# Designing a minibinder for a Gemmatimonadota eL8/eL30/eS12/Gadd45 domain protein

The target is a protein from Gemmatimonadota that contains a ribosomal protein eL8/eL30/eS12/Gadd45 domain. The site combines helical surfaces with a short loop and strand, and mixes hydrophobic and charged side chains.

Target sequence: MKKVLSLIGLGYRAGNVSIGVERVRDDLRAGRTYCVVVAEDASTRAHDKAVRLAIARGIPVIRGPSAQVLGAELGKPPVMVVGMRDRGLTDGILSLELEAVRR

Starting binder, 86 residues: SEVKERARRARLATKLLILQTFDPNNPSDKKLLKKFRKMSKKNAKKLRKSKSDEETEKIQEKYAEKAAALYEAKLANDKAEKAAAQ

Co-folded model of the target and the binder:
């Protein structure tokens, strides 16, 4: 959790993070998104808007921390959805999250 | 190959998301979860047997299409259940 959040923060400082449902959906349509992180408490509408498009595009979606925690990492108000535009950071995030699923 | 590894990660991430999003105590979701588990196992088998990056990409495109259809079915069920509750 904290390691994933740190990688998101690193990506943001490098200009490789899309913030918000609308921007993430734009980047998904443009093929610039390697994974999507959805806050655990995102509204059903925001969650489903991002998830349905990501799944249709074969882009992995990860459940993140709360929107407040996610926003705080980015120096912003609560954030419901982010998109990762960097492959290396995405590989790191998925490795951390998917290790638990394999067990 | 990198393409296979990314396909494997995408498959596993979709599995995790579906298991986290669908409610096994909801009968409609439980039925969809059963279908999803079968589909996911078939996809994993196809990925292991894939002979090329092109084949792997086609396998994942088909998997994404099926996963999207399953997710849309959940959304339709949720809408119908919400309407019935009103």
């Amino acid at each position: 959790m904290k390691k994933v959040l740190s990688l998101i923060g690193l990506g943001y400082r490098a200009g490789n993070v899309s913030i918000g449902v609308e921007r993430v959906r734009d980047d998904l349509r443009a093929g610039r998104t390697y994974c999507v992180v959805v806050a655990e408490d995102a509204s059903t509408r925001a969650h489903d808007k991002a998830v349905r498009l990501a799944i249709a595009r074969g882009i992995p979606v990860i459940r993140g921390p709360s929107a407040q925690v996610l926003g705080a990492e980015l120096g912003k108000p609560p954030v419901m959805v982010v998109g990762m535009r960097d492959r290396g950071l995405t590989d790191g995030i998925l490795s951390l999250e998917l290790e638990a699923v394999r067990r | 190959s990198e393409v296979k590894e990314r396909a494997r990660r995408a498959r596993l991430a979709t599995k995790l998301l579906i298991l986290q999003t669908f409610d096994p105590n909801n009968p409609s979701d439980k039925k969809l979860l059963k279908k999803f588990r079968k589909m996911s196992k078939k996809n994993a088998k196809k990925l292991r047997k894939s002979k090329s990056d092109e084949e792997t990409e086609k396998i994942q495109e088909k998997y994404a299409e099926k996963a999207a259809a399953l997710y849309e079915a959940k959304l339709a069920n949720d809408k119908a259940e919400k309407a019935a509750a009103q």

All structures and binding outcomes here come from computation, and none has been measured.

The binder's first helix lays L12, A13, L16 and L17 against target residues including L98, P60, V101 and I55, while its R9 forms a salt bridge with target D91. Its third helix presents A68, Y71, E72 and L75 to the target helix running through D48, R52 and A56. Each mutant is made from and compared with the template, the best design so far. Substitutions are always in the binder.

## Mutant 1

Are A to G at position 64 and A to N at position 68 expected to increase affinity?

Prediction: No; a large decrease is expected. In the third helix, G64 only grazes target I55, whereas the alanine also grazed A56 and G58. N68 rests on I55 instead of A56. Both new residues favor helices less than alanine does, which may contribute, but their effects cannot be separated.

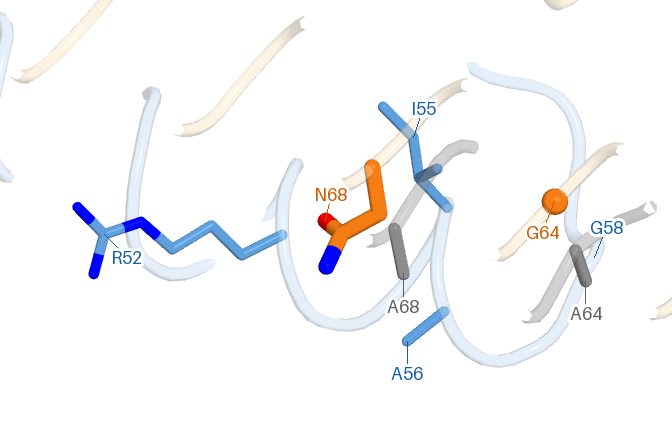
A to G at 64 and A to N at 68 near target I55, A56 and G58, with old side chains gray, new ones orange and target residues blue. Here and below, any dashes link polar atoms that lie close in one sampled model; a bond that most other predictions lack is treated as absent in the text.

## Mutant 2

Rate L to Y at position 12, together with A to V at position 67, as positive, negative or null for affinity.

Prediction: Null, most likely. Y12 lies against target L98 as the leucine did, and V67 turns a glancing contact with target I55 into closer packing. Binder R9 gains hydrogen bonds to the target, while Y71 loses its bond to target D48. These changes may cancel, and the template stays.

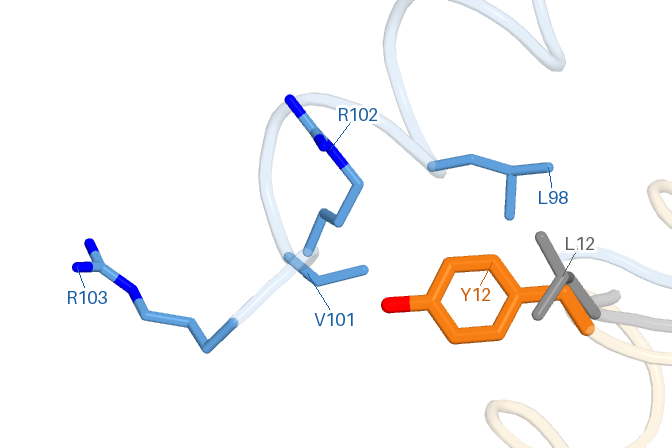
L to Y at 12, with target L98, V101 and R102.

## Mutant 3

With Y to F at position 71, is binding tightened or loosened?

Prediction: Greatly loosened, by the look of it. Y71, in the third helix, hydrogen-bonds to target D48 and packs against D48, V51, R52 and I55. Phenylalanine keeps the ring without the hydroxyl, and the model can no longer place the binder reliably. This suggests that the hydroxyl matters, although mutant 2 tolerates losing that particular bond.

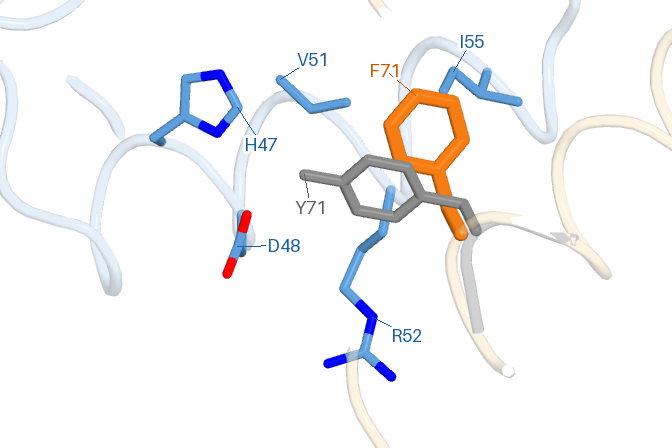
Y to F at 71, laid onto the earlier pose, with target D48, V51, R52 and I55.

## Mutant 4

Choose one label for A to E at position 68: beneficial, detrimental or neutral.

Prediction: Strongly detrimental. The methyl group of A68 sits against target A56, and with glutamate no dependable complex emerges. Two facing alanines let helices approach closely, so a long, charged side chain plausibly lacks room.

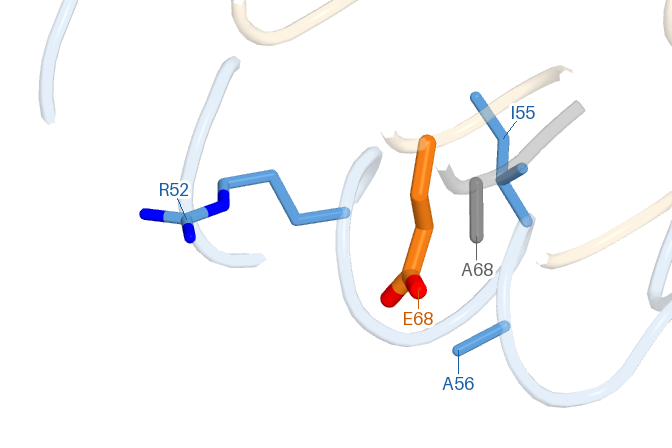
A to E at 68, with target R52, I55 and A56.

## Mutant 5

Could A to V at position 68 give the binder a tighter hold?

Prediction: No, a much looser hold is expected. The contact with target A56 gives way to an uncertain binding arrangement. Valine is uncharged, so charge alone cannot explain this position. Asparagine, glutamate and valine are all larger than alanine, which points to limited space.

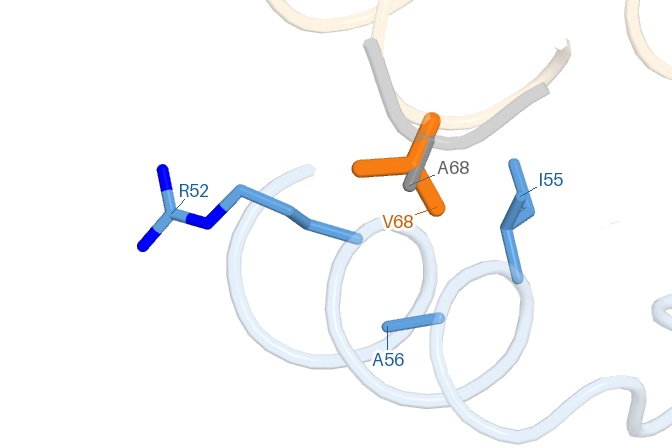
A to V at 68, with target R52, I55 and A56.

## Mutant 6

Is Y to W at position 71 expected to increase affinity?

Prediction: No; a large decrease is expected. Tryptophan still covers target V51, R52 and I55 but loses both the hydrogen bond and the packing with D48. Binder L17 also leaves target V51. A larger aromatic ring apparently cannot reproduce tyrosine's shape and polar tip.

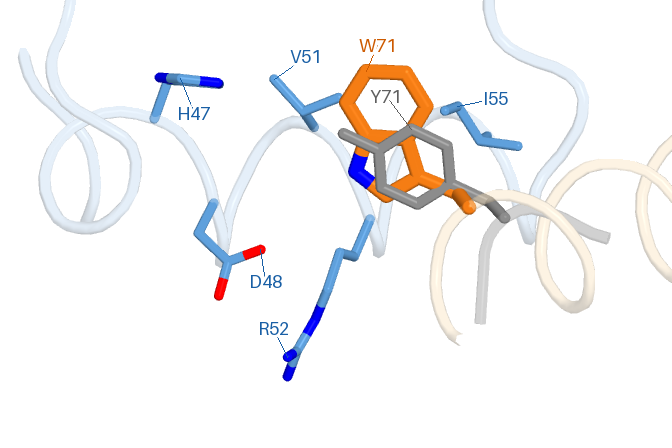
Y to W at 71, with target D48, V51, R52 and I55.

## Mutant 7

Rate A to K at position 13, together with E to D at position 72, as positive, negative or null.

Prediction: Strongly negative, most likely. In the template, A13 of the first helix meets target P60, and E72 of the third forms a salt bridge with target R52. The mutant has no reliable placement. Lysine brings charge to a hydrophobic patch and aspartate shortens the reach toward R52, so either could be responsible.

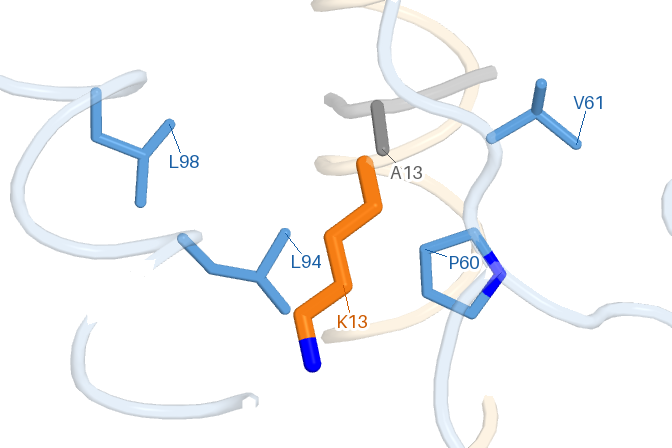
A to K at 13, with target P60, V61, L94 and L98.

## Mutant 8

With R to K at position 9 and A to R at position 10, is binding tightened or loosened?

Prediction: Much loosened, it appears. K9 keeps contact with target L98 but loses arginine's salt bridge to D91 and its packing on L94. R10 presses against target P60 and hydrogen-bonds to the backbone of G58, both of which alanine only brushed. These gains may not repay the lost salt bridge, though neither substitution is tested alone.

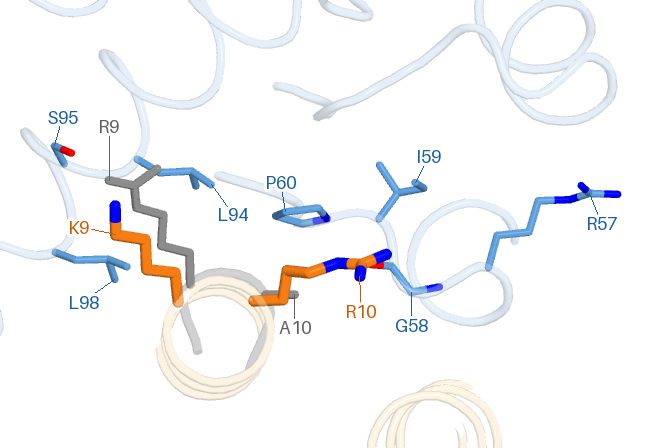
R to K at 9 and A to R at 10, with target G58, P60, L94 and L98.

## Mutant 9

Choose one label for Y to K at position 71: beneficial, detrimental or neutral.

Prediction: Strongly detrimental. Lysine forms a salt bridge with target D48 but gives up the ring's packing on V51, R52 and I55. The binder shifts, and its R9 parts from target D91. A charge pair seems a poor replacement for a ring that helps position the binder.

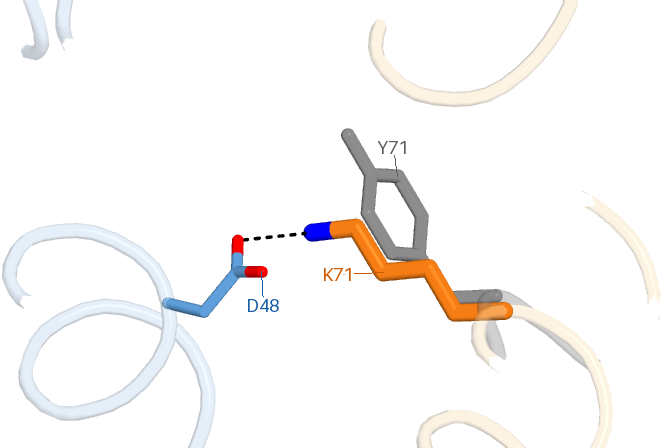
Y to K at 71, with the old binder laid onto the new pose beside target D48.

## Mutant 10

Could R to Q at position 6, with Y to F at position 71, give a tighter hold?

Prediction: No, the modelled hold is far looser. R6, in the first helix, lies against target R87, so glutamine should remove a repulsion. Yet no trustworthy complex results. F71 has that effect alone, leaving the value of Q6 unknown.

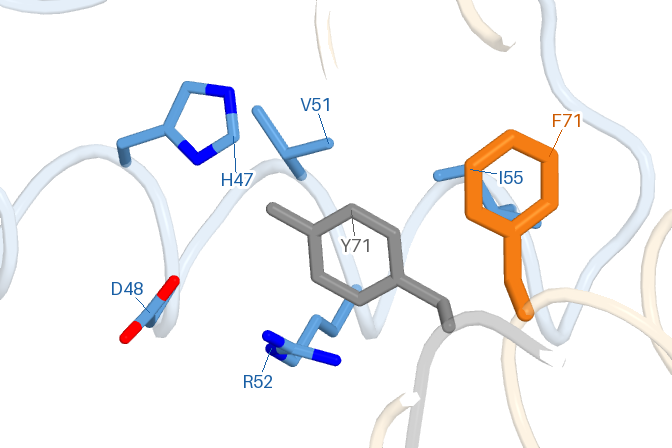
Y to F at 71, with target D48, V51, R52 and I55.

## Mutant 11

Is A to K at position 44 expected to increase affinity?

Prediction: Yes, an increase is expected. Position 44 lies in the second helix, and neither residue touches the target consistently. Elsewhere, binder R9 gains a hydrogen bond to target S95, A64 settles against target A56, and E72 packs against target R52. Binder Y71 now bonds to target H47 instead of D48. The effect is presumably indirect, as the contacts do not reveal its cause. This mutant becomes the template.

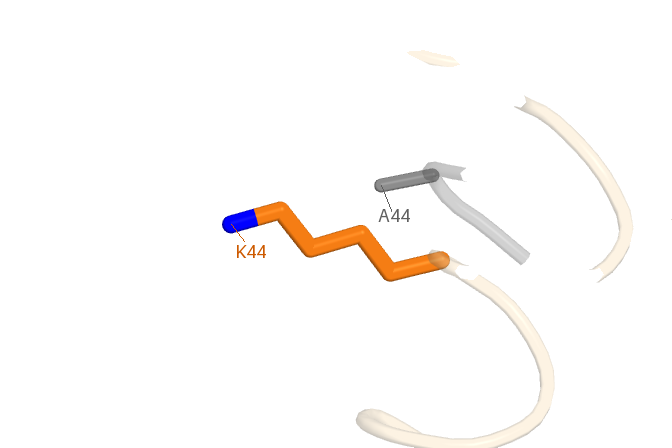
A to K at 44, with no target residue close enough to draw.

## Mutant 12

Rate Q to E at position 20, together with Y to F at position 71, as positive, negative or null.

Prediction: Strongly negative, most likely. Q20, in the first helix, rests against target R63, which could in principle attract a glutamate. However, F71 lacks the hydroxyl that bonds to target H47, and the binder's position becomes uncertain. E20 cannot be judged separately.

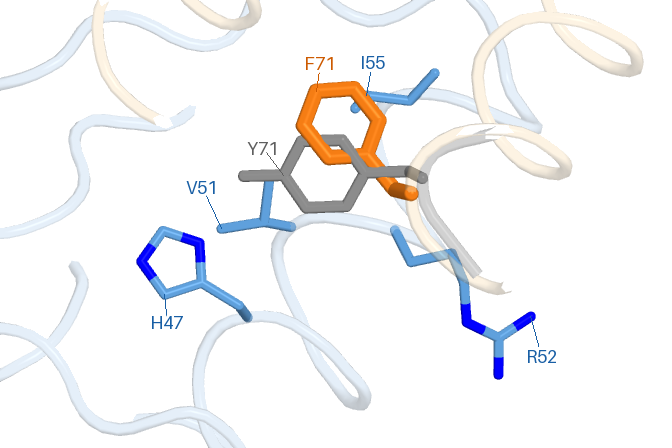
Y to F at 71, laid onto the earlier pose, with target H47, V51, R52 and I55.

## Mutant 13

With A to M at position 13, is binding tightened or loosened?

Prediction: Seemingly neither. Methionine keeps alanine's contact with target P60 and extends to L94, E97 and L98. There appears to be room for a flexible, nonpolar chain, but the extra contact brings no predicted gain. The template keeps A13.

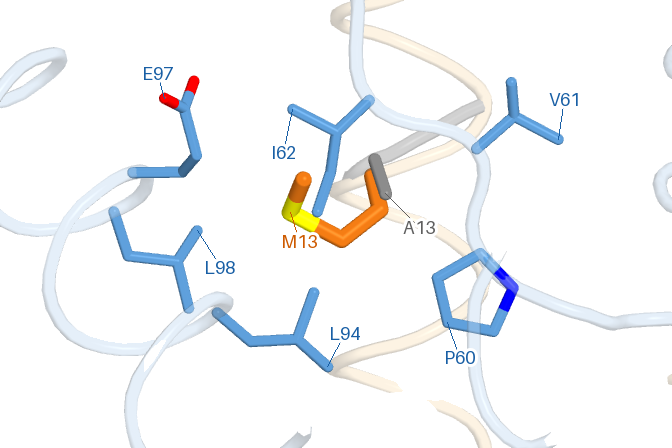
A to M at 13, with target P60, L94, E97 and L98.

## Mutant 14

Choose one label for Y to F at position 71, alone on the K44 template: beneficial, detrimental or neutral.

Prediction: Strongly detrimental. Tyrosine here bonds to target H47 and packs against H47, V51 and I55. With phenylalanine, the model again settles on no convincing complex. The hydroxyl seems valuable whether its partner is D48 or H47.

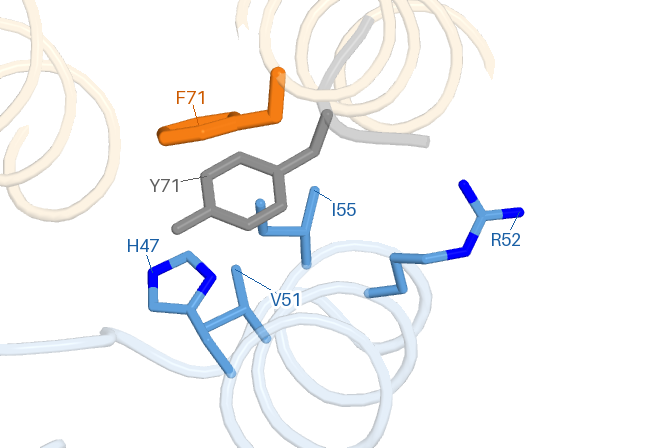
Y to F at 71, with target H47, V51, R52 and I55.

## Mutant 15

Could I to F at position 18, with A to S at position 64, give a tighter hold?

Prediction: Yes, a tighter hold is expected. I18, in the first helix, has no lasting target contact, and F18 just reaches target I55. S64 stays small and keeps the contact with target A56. Binder L12 now meets target V101, and A13 meets target L98. The first helix may be better seated, but neither substitution can take sole credit. Both enter the template.

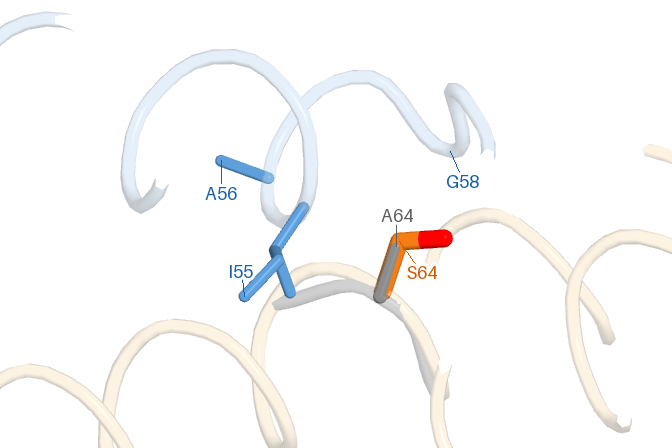
A to S at 64, with target I55, A56 and G58.

## Mutant 16

On the template with F18, K44 and S64, is Y to F at position 71 expected to increase affinity?

Prediction: No; a decrease is expected. The drop is milder than before, and the binder stays docked. The ring packs against target D48, V51, R52 and I55, but the hydrogen bond to H47 is gone, and binder L12 and S64 lose packing. The template may cushion the missing hydroxyl, yet tyrosine is still preferred.

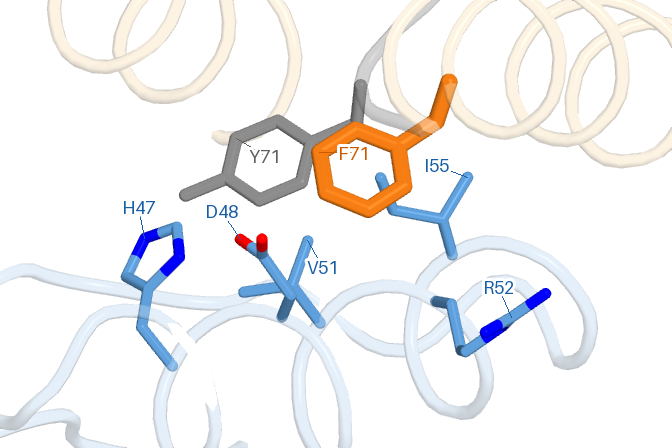
Y to F at 71, with target H47, D48, V51, R52 and I55.

## Mutant 17

Rate A to G at position 13, together with S to Y at position 64, as positive, negative or null.

Prediction: Strongly negative, most likely. G13 gives up alanine's packing against target P60 and L98, only skimming P60 and V61. Y64 spreads from target A56 to R57 and G58, while binder L12 leaves target V101. Glycine may weaken the first helix, or tyrosine may tilt the binder; the pair cannot distinguish these explanations.

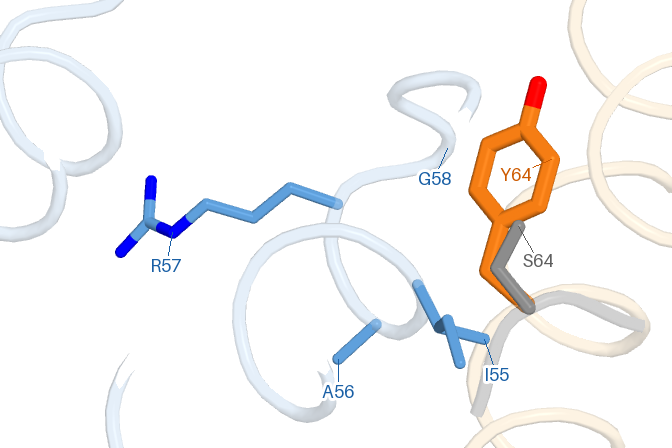
S to Y at 64, with target I55, A56, R57 and G58.

## Mutant 18

With L to G at position 17, is binding tightened or loosened?

Prediction: Greatly loosened, by the look of it. L17 reaches from the first helix to target I55 and V61. With glycine, no credible docking is found, probably because it both removes that hydrophobic contact and makes the helix more flexible.

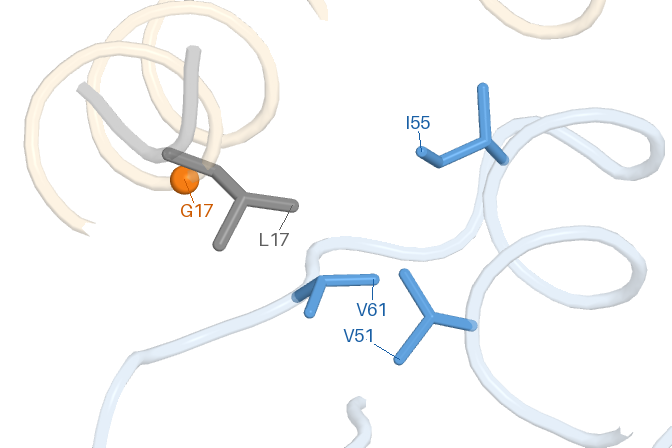
L to G at 17, with target V51, I55 and V61.

## What this target wants from a binder

The best design is mutant 15, which carries F18, K44 and S64. It has a confidently modelled interface and is predicted to bind better than the starting binder.

Final sequence: SEVKERARRARLATKLLFLQTFDPNNPSDKKLLKKFRKMSKKNKKKLRKSKSDEETEKIQEKYSEKAAALYEAKLANDKAEKAAAQ

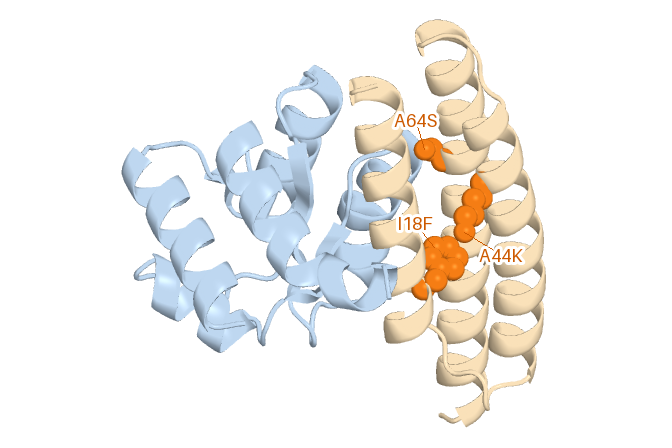
The final complex, with the target pale blue, the binder pale orange and side chains that differ from the start as orange spheres.

The predictions favor three binder residues most clearly: Y71, whose ring covers target V51, R52 and I55 while its hydroxyl bonds to H47 or D48; a small A68 facing target A56; and a hydrophobic L17 against target I55 and V61. They disfavor phenylalanine, tryptophan or lysine at 71, larger residues at 68, and glycine at 17.

With less certainty, because the evidence comes from paired substitutions, they favor keeping the salt bridges from binder R9 to target D91 and from binder E72 to target R52, and keeping alanine or serine at binder position 64. Position 13 accepts nonpolar alanine or methionine, while lysine and glycine there appear only in pairs that fare poorly. The predicted gains come from K44, away from the interface, and from F18 with S64, at its edge, with the central side chains left intact.